The starting design is a 117-residue nanobody that sits against helices of a DUF2312 domain-containing protein from Hyphomicrobiales. All structures and binding outcomes here are computed, not measured.

Target sequence: MDKTTLLTLFTEARRRAEAGDLDIMAQYEIIRELEKQGLPSEKARAILARLIEAQDIDLAEMERLLDVMDQG

Starting nanobody: QVQLAESGGGLVQPGGSLRLSCSASGGISLFYTMGWYRQAPGKQRELVASISKYGDGDTNYADSVKGRFTISRDNVEKRVYLEMNNLKPEDTAVYYCNAQRPSKEYWGQGTQVTVSS

Here is the predicted structure of the unmutated complex.
Amino acid sequence: MDKTTLLTLFTEARRRAEAGDLDIMAQYEIIRELEKQGLPSEKARAILARLIEAQDIDLAEMERLLDVMDQG
Amino acid sequence: QVQLAESGGGLVQPGGSLRLSCSASGGISLFYTMGWYRQAPGKQRELVASISKYGDGDTNYADSVKGRFTISRDNVEKRVYLEMNNLKPEDTAVYYCNAQRPSKEYWGQGTQVTVSS
């Protein structure tokens, strides 16, 4: 796989990770508001856990692609 | 391979201040949590302070440094800092930057902090 293709894949993974950051921050705000009102938050926290896990997959892909590109 | 780099260590007198800095070769946006650990000779490595990327209230401090040390994250400069004030001889140690994502943990090589009267 040439470096142009690797860079494209890395850029796409980075864009997904940036979107995931926004989703995670928004989910924290939902949880804060529920708990401030004394409302149940366990479903919202389950969504957060899934978002964090999905984020880790994208970050792992970014690291893998950086390692491949460094190998030349 | 992601590498963490610490700077800012040194020799200070008791009551002095130092600012440690940590950066990462792939940037700090890769990590959910970053923080500082320290190890004095003959002792186990211990957490000093940690900070979450998302600001969920996960700023944690060892009891021995609360009120004296402050951890912060600067996304523009892509660094995590440890401001150490009112330093004491018992703060003497090698300080290690630590970074985590859910499936992997990374360590720096360490920077020496020596507090000597």
């Amino acid at each position: 796989m040439d470096k142009t293709t690797l860079l494209t894949l890395f850029t796409e993974a980075r864009r997904r990770a940036e979107a995931g950051d926004l989703d995670i921050m928004a989910q924290y705000e939902i949880i804060r508001e529920l708990e401030k009102q004394g409302l149940p938050s366990e479903k919202a926290r389950a969504i957060l856990a899934r978002l964090i896990e999905a984020q880790d997959i994208d970050l792992a892909e970014m690291e893998r692609l950086l390692d491949v590109m460094d190998q030349g | 391979q992601v590498q963490l780099a610490e700077s800012g260590g040194g020799l200070v007198q008791p009551g002095g201040s130092l600012r440690l800095s940590c950066s990462a070769s792939g940037g700090i946006s890769l990590f959910y949590t970053m923080g500082w650990y320290r190890q004095a000779p003959g002792k186990q490595r211990e957490l000093v302070a940690s900070i979450s990327k998302y600001g969920d209230g996960d700023t944690n401090y060892a009891d021995s440094v609360k009120g004296r040390f402050t951890i912060s994250r600067d996304n523009v400069e892509k660094r995590v800092y440890l401001e150490m004030n009112n330093l004491k001889p018992e703060d003497t140690a090698v300080y290690y930057c630590n970074a985590q994502r859910p499936s992997k943990e990374y360590w720096g090589q360490g920077t020496q902090v020596t507090v000597s009267s």

Numbering is sequential along each chain. In CDR3, Arg101, Ser103, Lys104 and Tyr106 engage an acidic patch formed by target Asp56 and Glu63. CDR2 reaches target Asp21 through Lys53 and Tyr54, while CDR1 rests Leu30 on target Met62 and Tyr32 on target Ile52. This is the first working design.

## Candidate 1

Q: Binder Leu30 rests on target Met62, and binder Pro102 on target Ile52 and Asp56. Is Leu30→Val with Pro102→Glu harmful or helpful to the complex?

A: Harmful, by prediction, so the working design stands. No reliable pose emerges. Glutamate may be repelled by target Asp56, though the shorter valine could also matter.

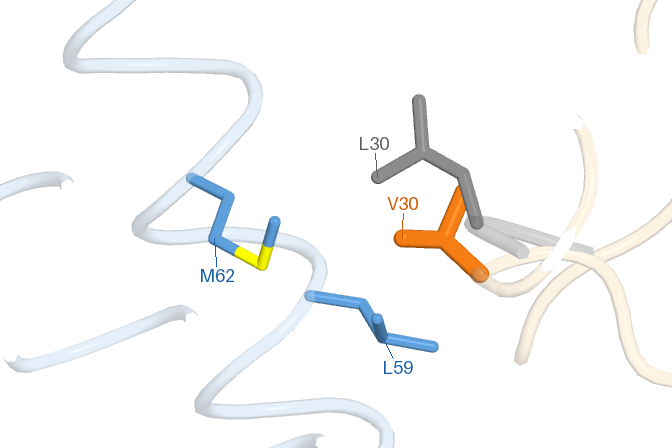
Leu30→Val, overlaid on the earlier pose, with the old side chain gray, the new one orange, and target Leu59 and Met62 blue. In every panel, a dashed line is a polar contact in that particular model; the description keeps to bonds found in a majority of the models.

## Candidate 2

Q: Binder Tyr54 hydrogen-bonds to target Asp21 and lies against target Ile24, Met25 and Tyr28. Is the Tyr54→Ile version a better binder?

A: No, it is predicted to be poorer and is dropped. Its placement is uncertain. Isoleucine has neither ring nor hydroxyl, suggesting that hydrophobicity alone is insufficient here.

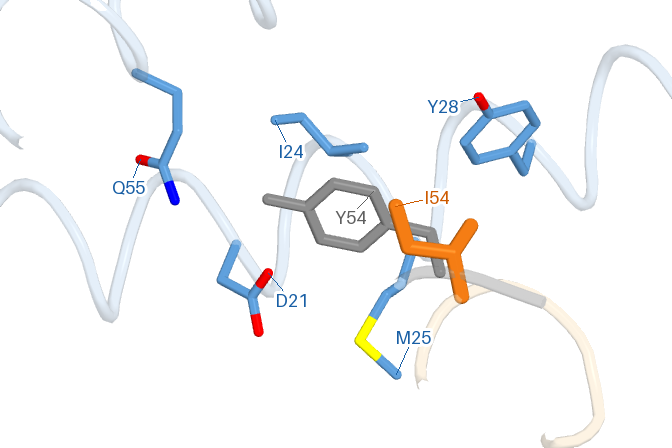
Tyr54→Ile beside target Asp21, Ile24, Met25 and Tyr28.

## Candidate 3

Q: Binder Tyr32 hydrogen-bonds to target Tyr28 and touches target Ile52, while binder Gln100 has no lasting contact. Would Tyr32→His with Gln100→Arg bind more weakly or more strongly?

A: Much more strongly, by prediction, and both replacements enter the working design. His32 keeps target Ile52 and hydrogen-bonds to target Gln55, while binder Arg101 and Ser103 add contacts with target Asp56. Arg100 finds no steady partner. The smaller ring may fit better, or the added positive charge may suit the acidic surface.

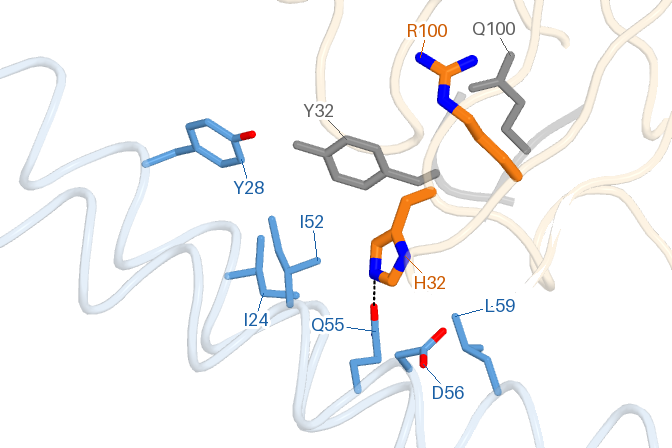
Tyr32→His and Gln100→Arg, with target Tyr28, Ile52, Gln55 and Asp56.

## Candidate 4

Q: Binder Tyr54 now hydrogen-bonds to target Asp21 and Gln55, and binder Arg101 forms salt bridges with target Asp56 and Glu63. Does Tyr54→His with Arg101→Pro make a stronger binder?

A: No, it is predicted to be far weaker and is discarded. No dependable pose is found. Proline cannot form those salt bridges and may distort CDR3, while histidine may fall short of tyrosine's partners.

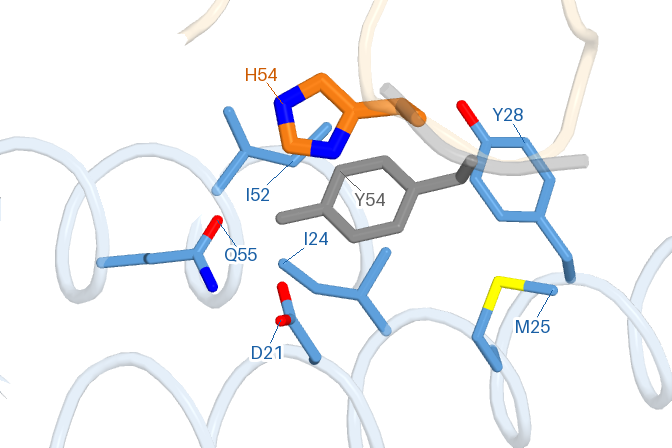
Tyr54→His near target Asp21, Met25, Tyr28 and Gln55.

## Candidate 5

Q: Binder Leu30 touches target Met62, and binder His32 meets target Ile52 and Gln55. Is Leu30→Arg with His32→Tyr worth making?

A: Probably not; binding is predicted to fall, so neither is kept. Arg30 lies against target Leu59. Tyr32 retains histidine's partners and adds a hydrogen bond to the backbone of target Ile52. However, binder Val2 and Arg101 lose packing against target Glu63 and Asp56, respectively, so the larger side chains may unsettle the wider fit.

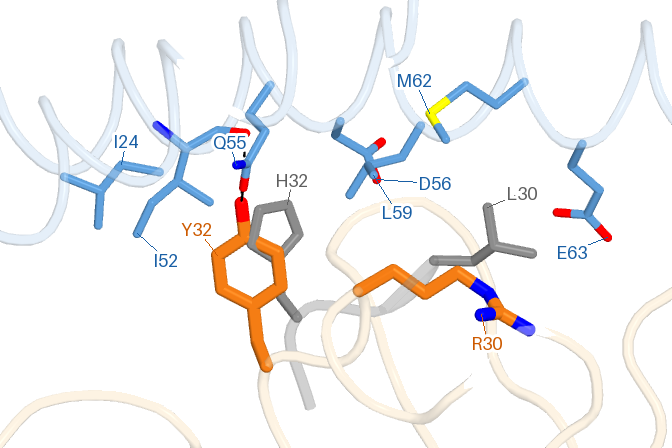
His32→Tyr and Leu30→Arg, with target Ile52, Gln55, Leu59 and Met62.

## Candidate 6

Q: Binder His32 hydrogen-bonds to target Gln55, and binder Arg101 bridges target Asp56 and Glu63. How would His32→Met with Arg101→Ile change engagement?

A: It greatly weakens predicted engagement, and the working design stays. The nanobody cannot be placed reliably. Both new side chains are nonpolar, so the loss of polar pairing is a plausible cause.

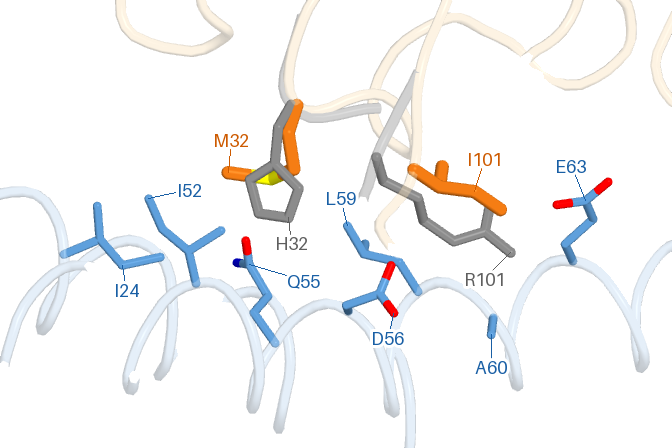
Arg101→Ile and His32→Met, overlaid on the earlier pose, with target Ile52, Gln55, Asp56 and Glu63.

## Candidate 7

Q: Binder Ser52, in CDR2, makes no persistent target contact. Is Ser52→Phe harmful or helpful?

A: Helpful, by prediction, and it joins the working design. Phe52 settles against target Tyr28 and Ile52. Binder Asp56 gains a salt bridge to target Arg32, while binder Tyr54 gives up target Tyr28. The new ring probably covers hydrophobic surface that serine cannot reach.

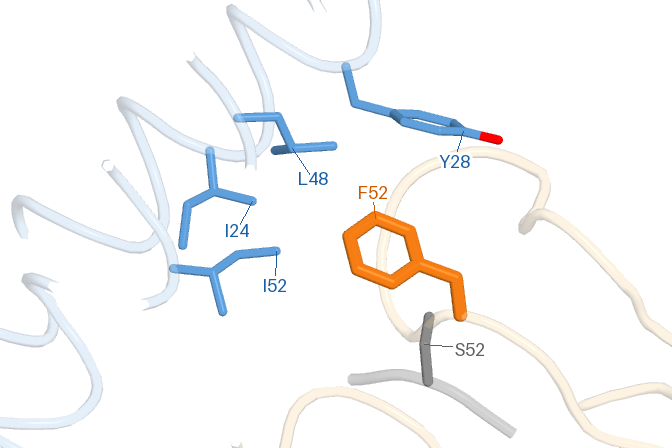
Ser52→Phe among target Ile24, Tyr28, Leu48 and Ile52.

## Candidate 8

Q: Binder Tyr54 contacts target Asp21, Ile24 and Met25, and binder Ser103 hydrogen-bonds to target Asp56 through backbone and side chain. Does Tyr54→Thr with Ser103→Ala give a better binder?

A: No, it is predicted to be much poorer and is set aside. Thr54 reaches only target Met25, and Ala103 just grazes target Asp56. Binder His32 and Phe52 gain some packing, apparently too little to offset the lost hydrogen bonds.

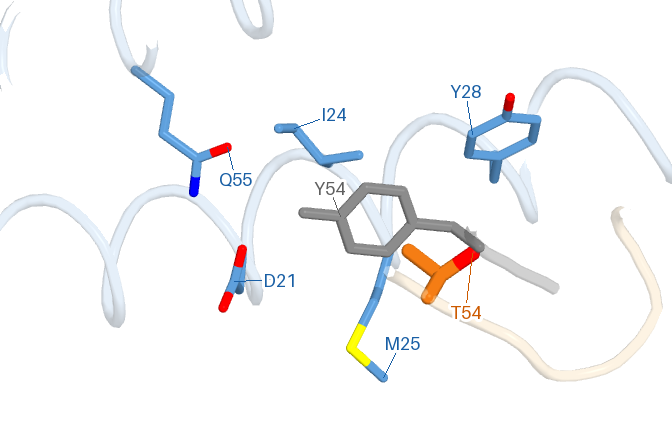
Tyr54→Thr beside target Asp21, Ile24 and Met25.

## Candidate 9

Q: In CDR1, Ile28 lies against target Phe10 and Met62, while binder Phe31 brushes target Leu59. Would Ile28→Arg with Phe31→Tyr bind more weakly or more strongly?

A: Probably neither; predicted binding is roughly equal, and the working design stands. Neither new residue holds a target contact, suggesting that the old contacts contribute little.

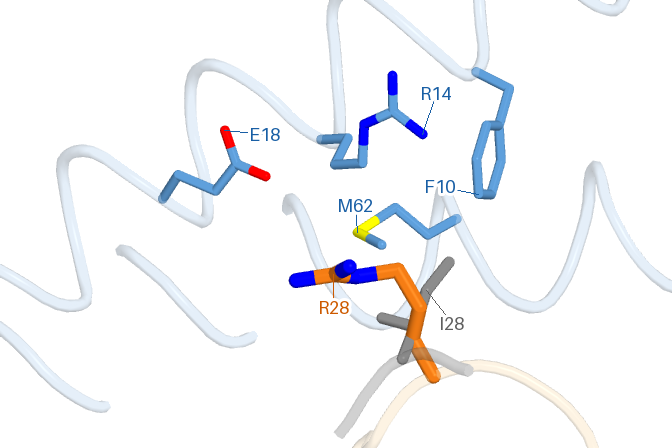
Ile28→Arg with target Phe10, Arg14, Glu18 and Met62.

## Candidate 10

Q: Binder Phe31 skims target Leu59, and binder Asp56 forms a salt bridge with target Arg32. Does Phe31→Met with Asp56→Thr make a stronger binder?

A: No, it is predicted to be about equivalent and is not adopted. Met31 has no steady partner, and Thr56 only grazes target Tyr28 and Arg32. Binder Ile28 picks up target Leu59, Glu63 and Leu66. The salt bridge may be worth little, or this packing may compensate.

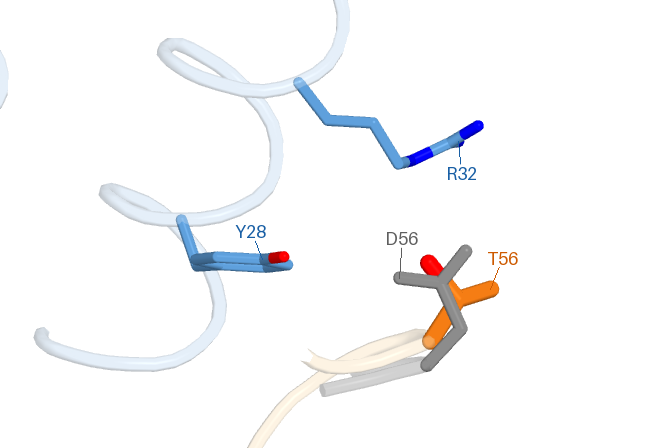
Binder Asp56→Thr near target Tyr28 and Arg32.

## Candidate 11

Q: Binder Lys53 now only brushes target Asp21, to which binder Tyr54 hydrogen-bonds. Is Lys53→Arg with Tyr54→Asp worthwhile?

A: Probably not; predicted binding falls sharply, and both are dropped. No trustworthy pose results. Aspartate would put negative charge beside target Asp21 and uncover nonpolar surface, a likely penalty, although arginine's share is unknown.

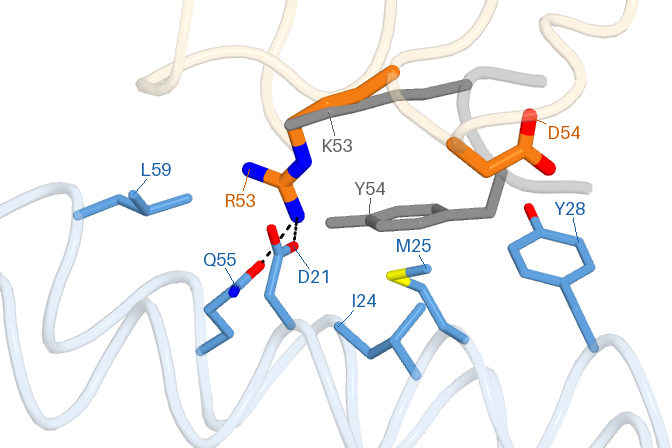
Tyr54→Asp and Lys53→Arg, with target Asp21, Ile24 and Met25.

## Candidate 12

Q: Binder Gly57 lightly touches target Tyr28, while binder Arg101 lies along target Leu59 and pairs with target Asp56 and Glu63. How would Gly57→Ala with Arg101→Thr change engagement?

A: Predicted engagement weakens greatly, so neither is kept. Ala57 has no stable contact, and Thr101 reaches only target Glu63, with a hydrogen bond. The pose shifts: binder His32 and Phe52 leave target Ile52, and His32 trades target Gln55 for target Asp56. Arginine's salt bridges may be what holds the loops in register.

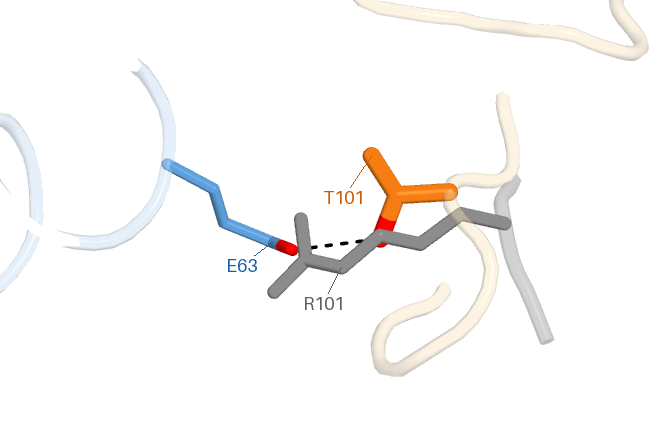
Arg101→Thr beside target Glu63, with the old binder overlaid on the new pose.

## Candidate 13

Q: Binder Leu30 now rests on target Leu59 and Glu63, and binder Ser103 hydrogen-bonds to target Asp56. Is Leu30→Arg with Ser103→Gly harmful or helpful?

A: Very harmful, by prediction, and the working design stays. The pose is unresolved. Glycine removes a hydroxyl and may loosen CDR3, while arginine may fit leucine's site poorly.

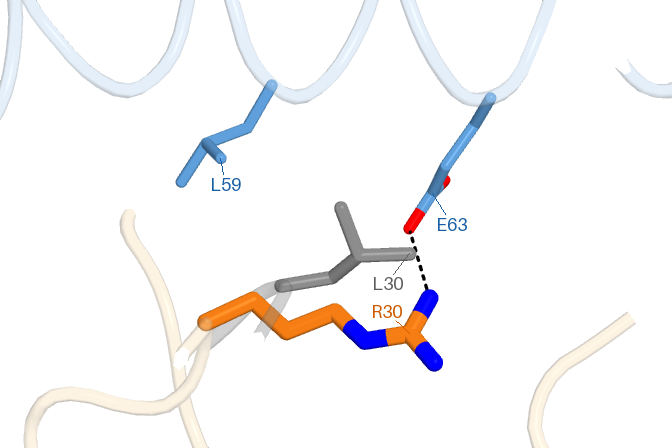
Leu30→Arg near target Leu59 and Glu63.

## Candidate 14

Q: Binder Ile28 touches target Phe10 and Met62. Is the Ile28→Gly version a better binder?

A: No, the two are predicted to be on par, so isoleucine stays. Gly28 makes no lasting contact, which supports the view that this side chain is dispensable.

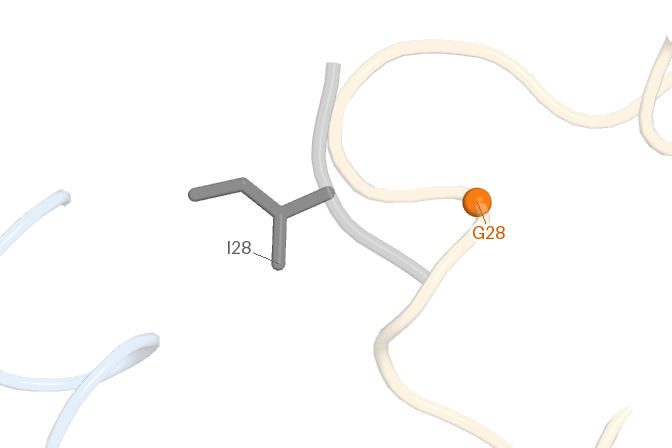
Ile28→Gly, with the old binder overlaid on the new pose and no target residue near enough to draw.

## Candidate 15

Q: Binder His32 meets target Ile52 and Gln55, and binder Lys104 forms a salt bridge with target Glu63. Would His32→Tyr with Lys104→Asn bind more weakly or more strongly?

A: Far more weakly, by prediction, so both are discarded. Asn104 scarcely reaches target Glu63, while Tyr32 keeps histidine's partners and adds target Leu59. The lost salt bridge or the bulkier ring could be responsible; the contacts do not settle which.

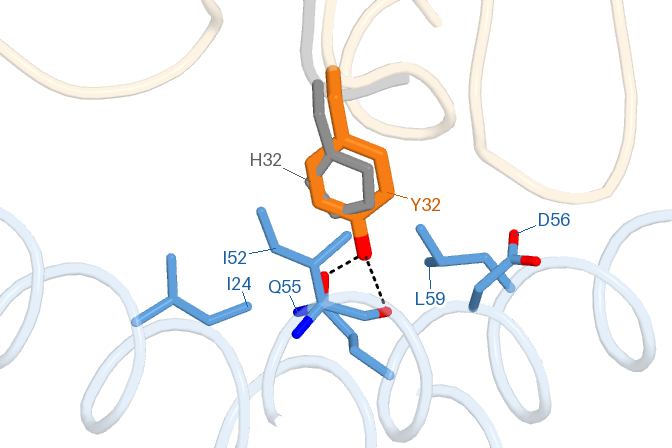
His32→Tyr among target Ile52, Gln55, Asp56 and Leu59.

## Candidate 16

Q: Target Glu63 takes a salt bridge from binder Lys104 and a hydrogen bond from binder Tyr106. Does Lys104→Ala with Tyr106→Gly make a stronger binder?

A: Yes, it is predicted to be stronger and becomes the working design. Neither new residue keeps a target contact, so the contacts do not explain the gain. Lysine appears dispensable, which casts more suspicion on Tyr32 in the previous candidate.

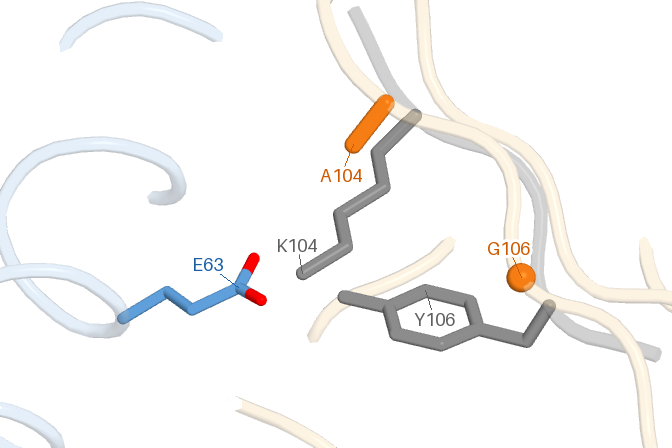
Lys104→Ala and Tyr106→Gly beside target Glu63.

## Candidate 17

Q: Binder Asp56 pairs with target Arg32, while binder Gly106 has no regular partner. Is Asp56→Ala with Gly106→Tyr worth making?

A: Probably, yes. A gain in binding is predicted, and both are kept. The restored Tyr106 leans on target Glu63 and hydrogen-bonds to it. Ala56 only skims target Arg32, and binder Asp58 loses a backbone hydrogen bond to target Tyr28 and a salt bridge to target Arg45. Tyrosine's return may outweigh these losses, but its effect is not isolated.

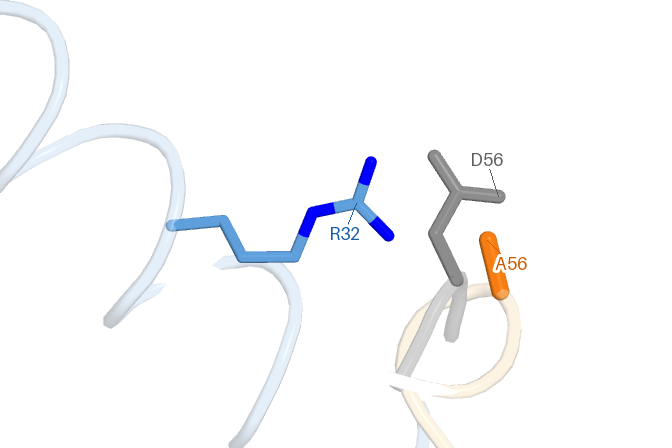
Binder Asp56→Ala near target Arg32.

## The resulting design

Candidate 17 is the best overall, with a confidently modelled interface and far better predicted binding than the start. It carries Tyr32→His, Ser52→Phe, Asp56→Ala, Gln100→Arg and Lys104→Ala.

Final nanobody: QVQLAESGGGLVQPGGSLRLSCSASGGISLFHTMGWYRQAPGKQRELVASIFKYGAGDTNYADSVKGRFTISRDNVEKRVYLEMNNLKPEDTAVYYCNARRPSAEYWGQGTQVTVSS

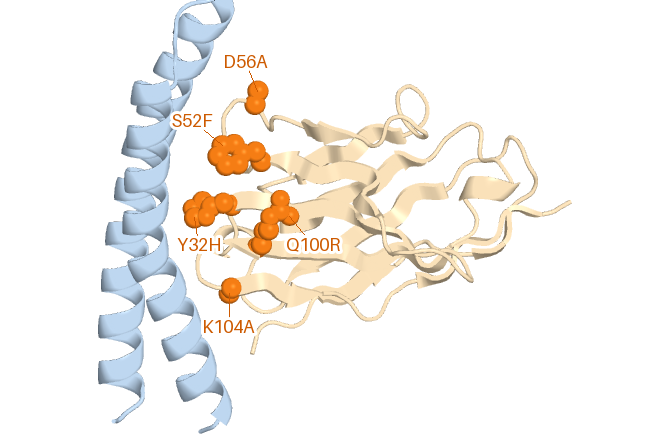
The whole final complex, with the target pale blue, the binder pale orange and side chains that differ from the start as orange spheres.

At the target's acidic Asp56 and Glu63, the predictions favor a long, positive side chain at binder Arg101, supported by hydrogen-bond donors at Ser103 and probably Tyr106. In CDR2 they favor aromatic rings: Phe52 to cover target Tyr28 and Ile52, and Tyr54 to cover target Ile24 and Met25 while hydrogen-bonding to target Asp21. These two preferences are the clearest, because single replacements test them. Paired replacements point to a compact, polar His32, which arrives together with Arg100, and to retaining binder Leu30 and Pro102 for nonpolar packing.

Binder positions 28, 31 and 56 appear tolerant, and the salt bridges from binder positions 56 and 104 seem expendable. The predictions argue against smaller or acidic residues at binder position 54 and, on paired evidence, against uncharged residues at 101, losing the hydroxyl at 103, arginine at 30 and a return to tyrosine at 32.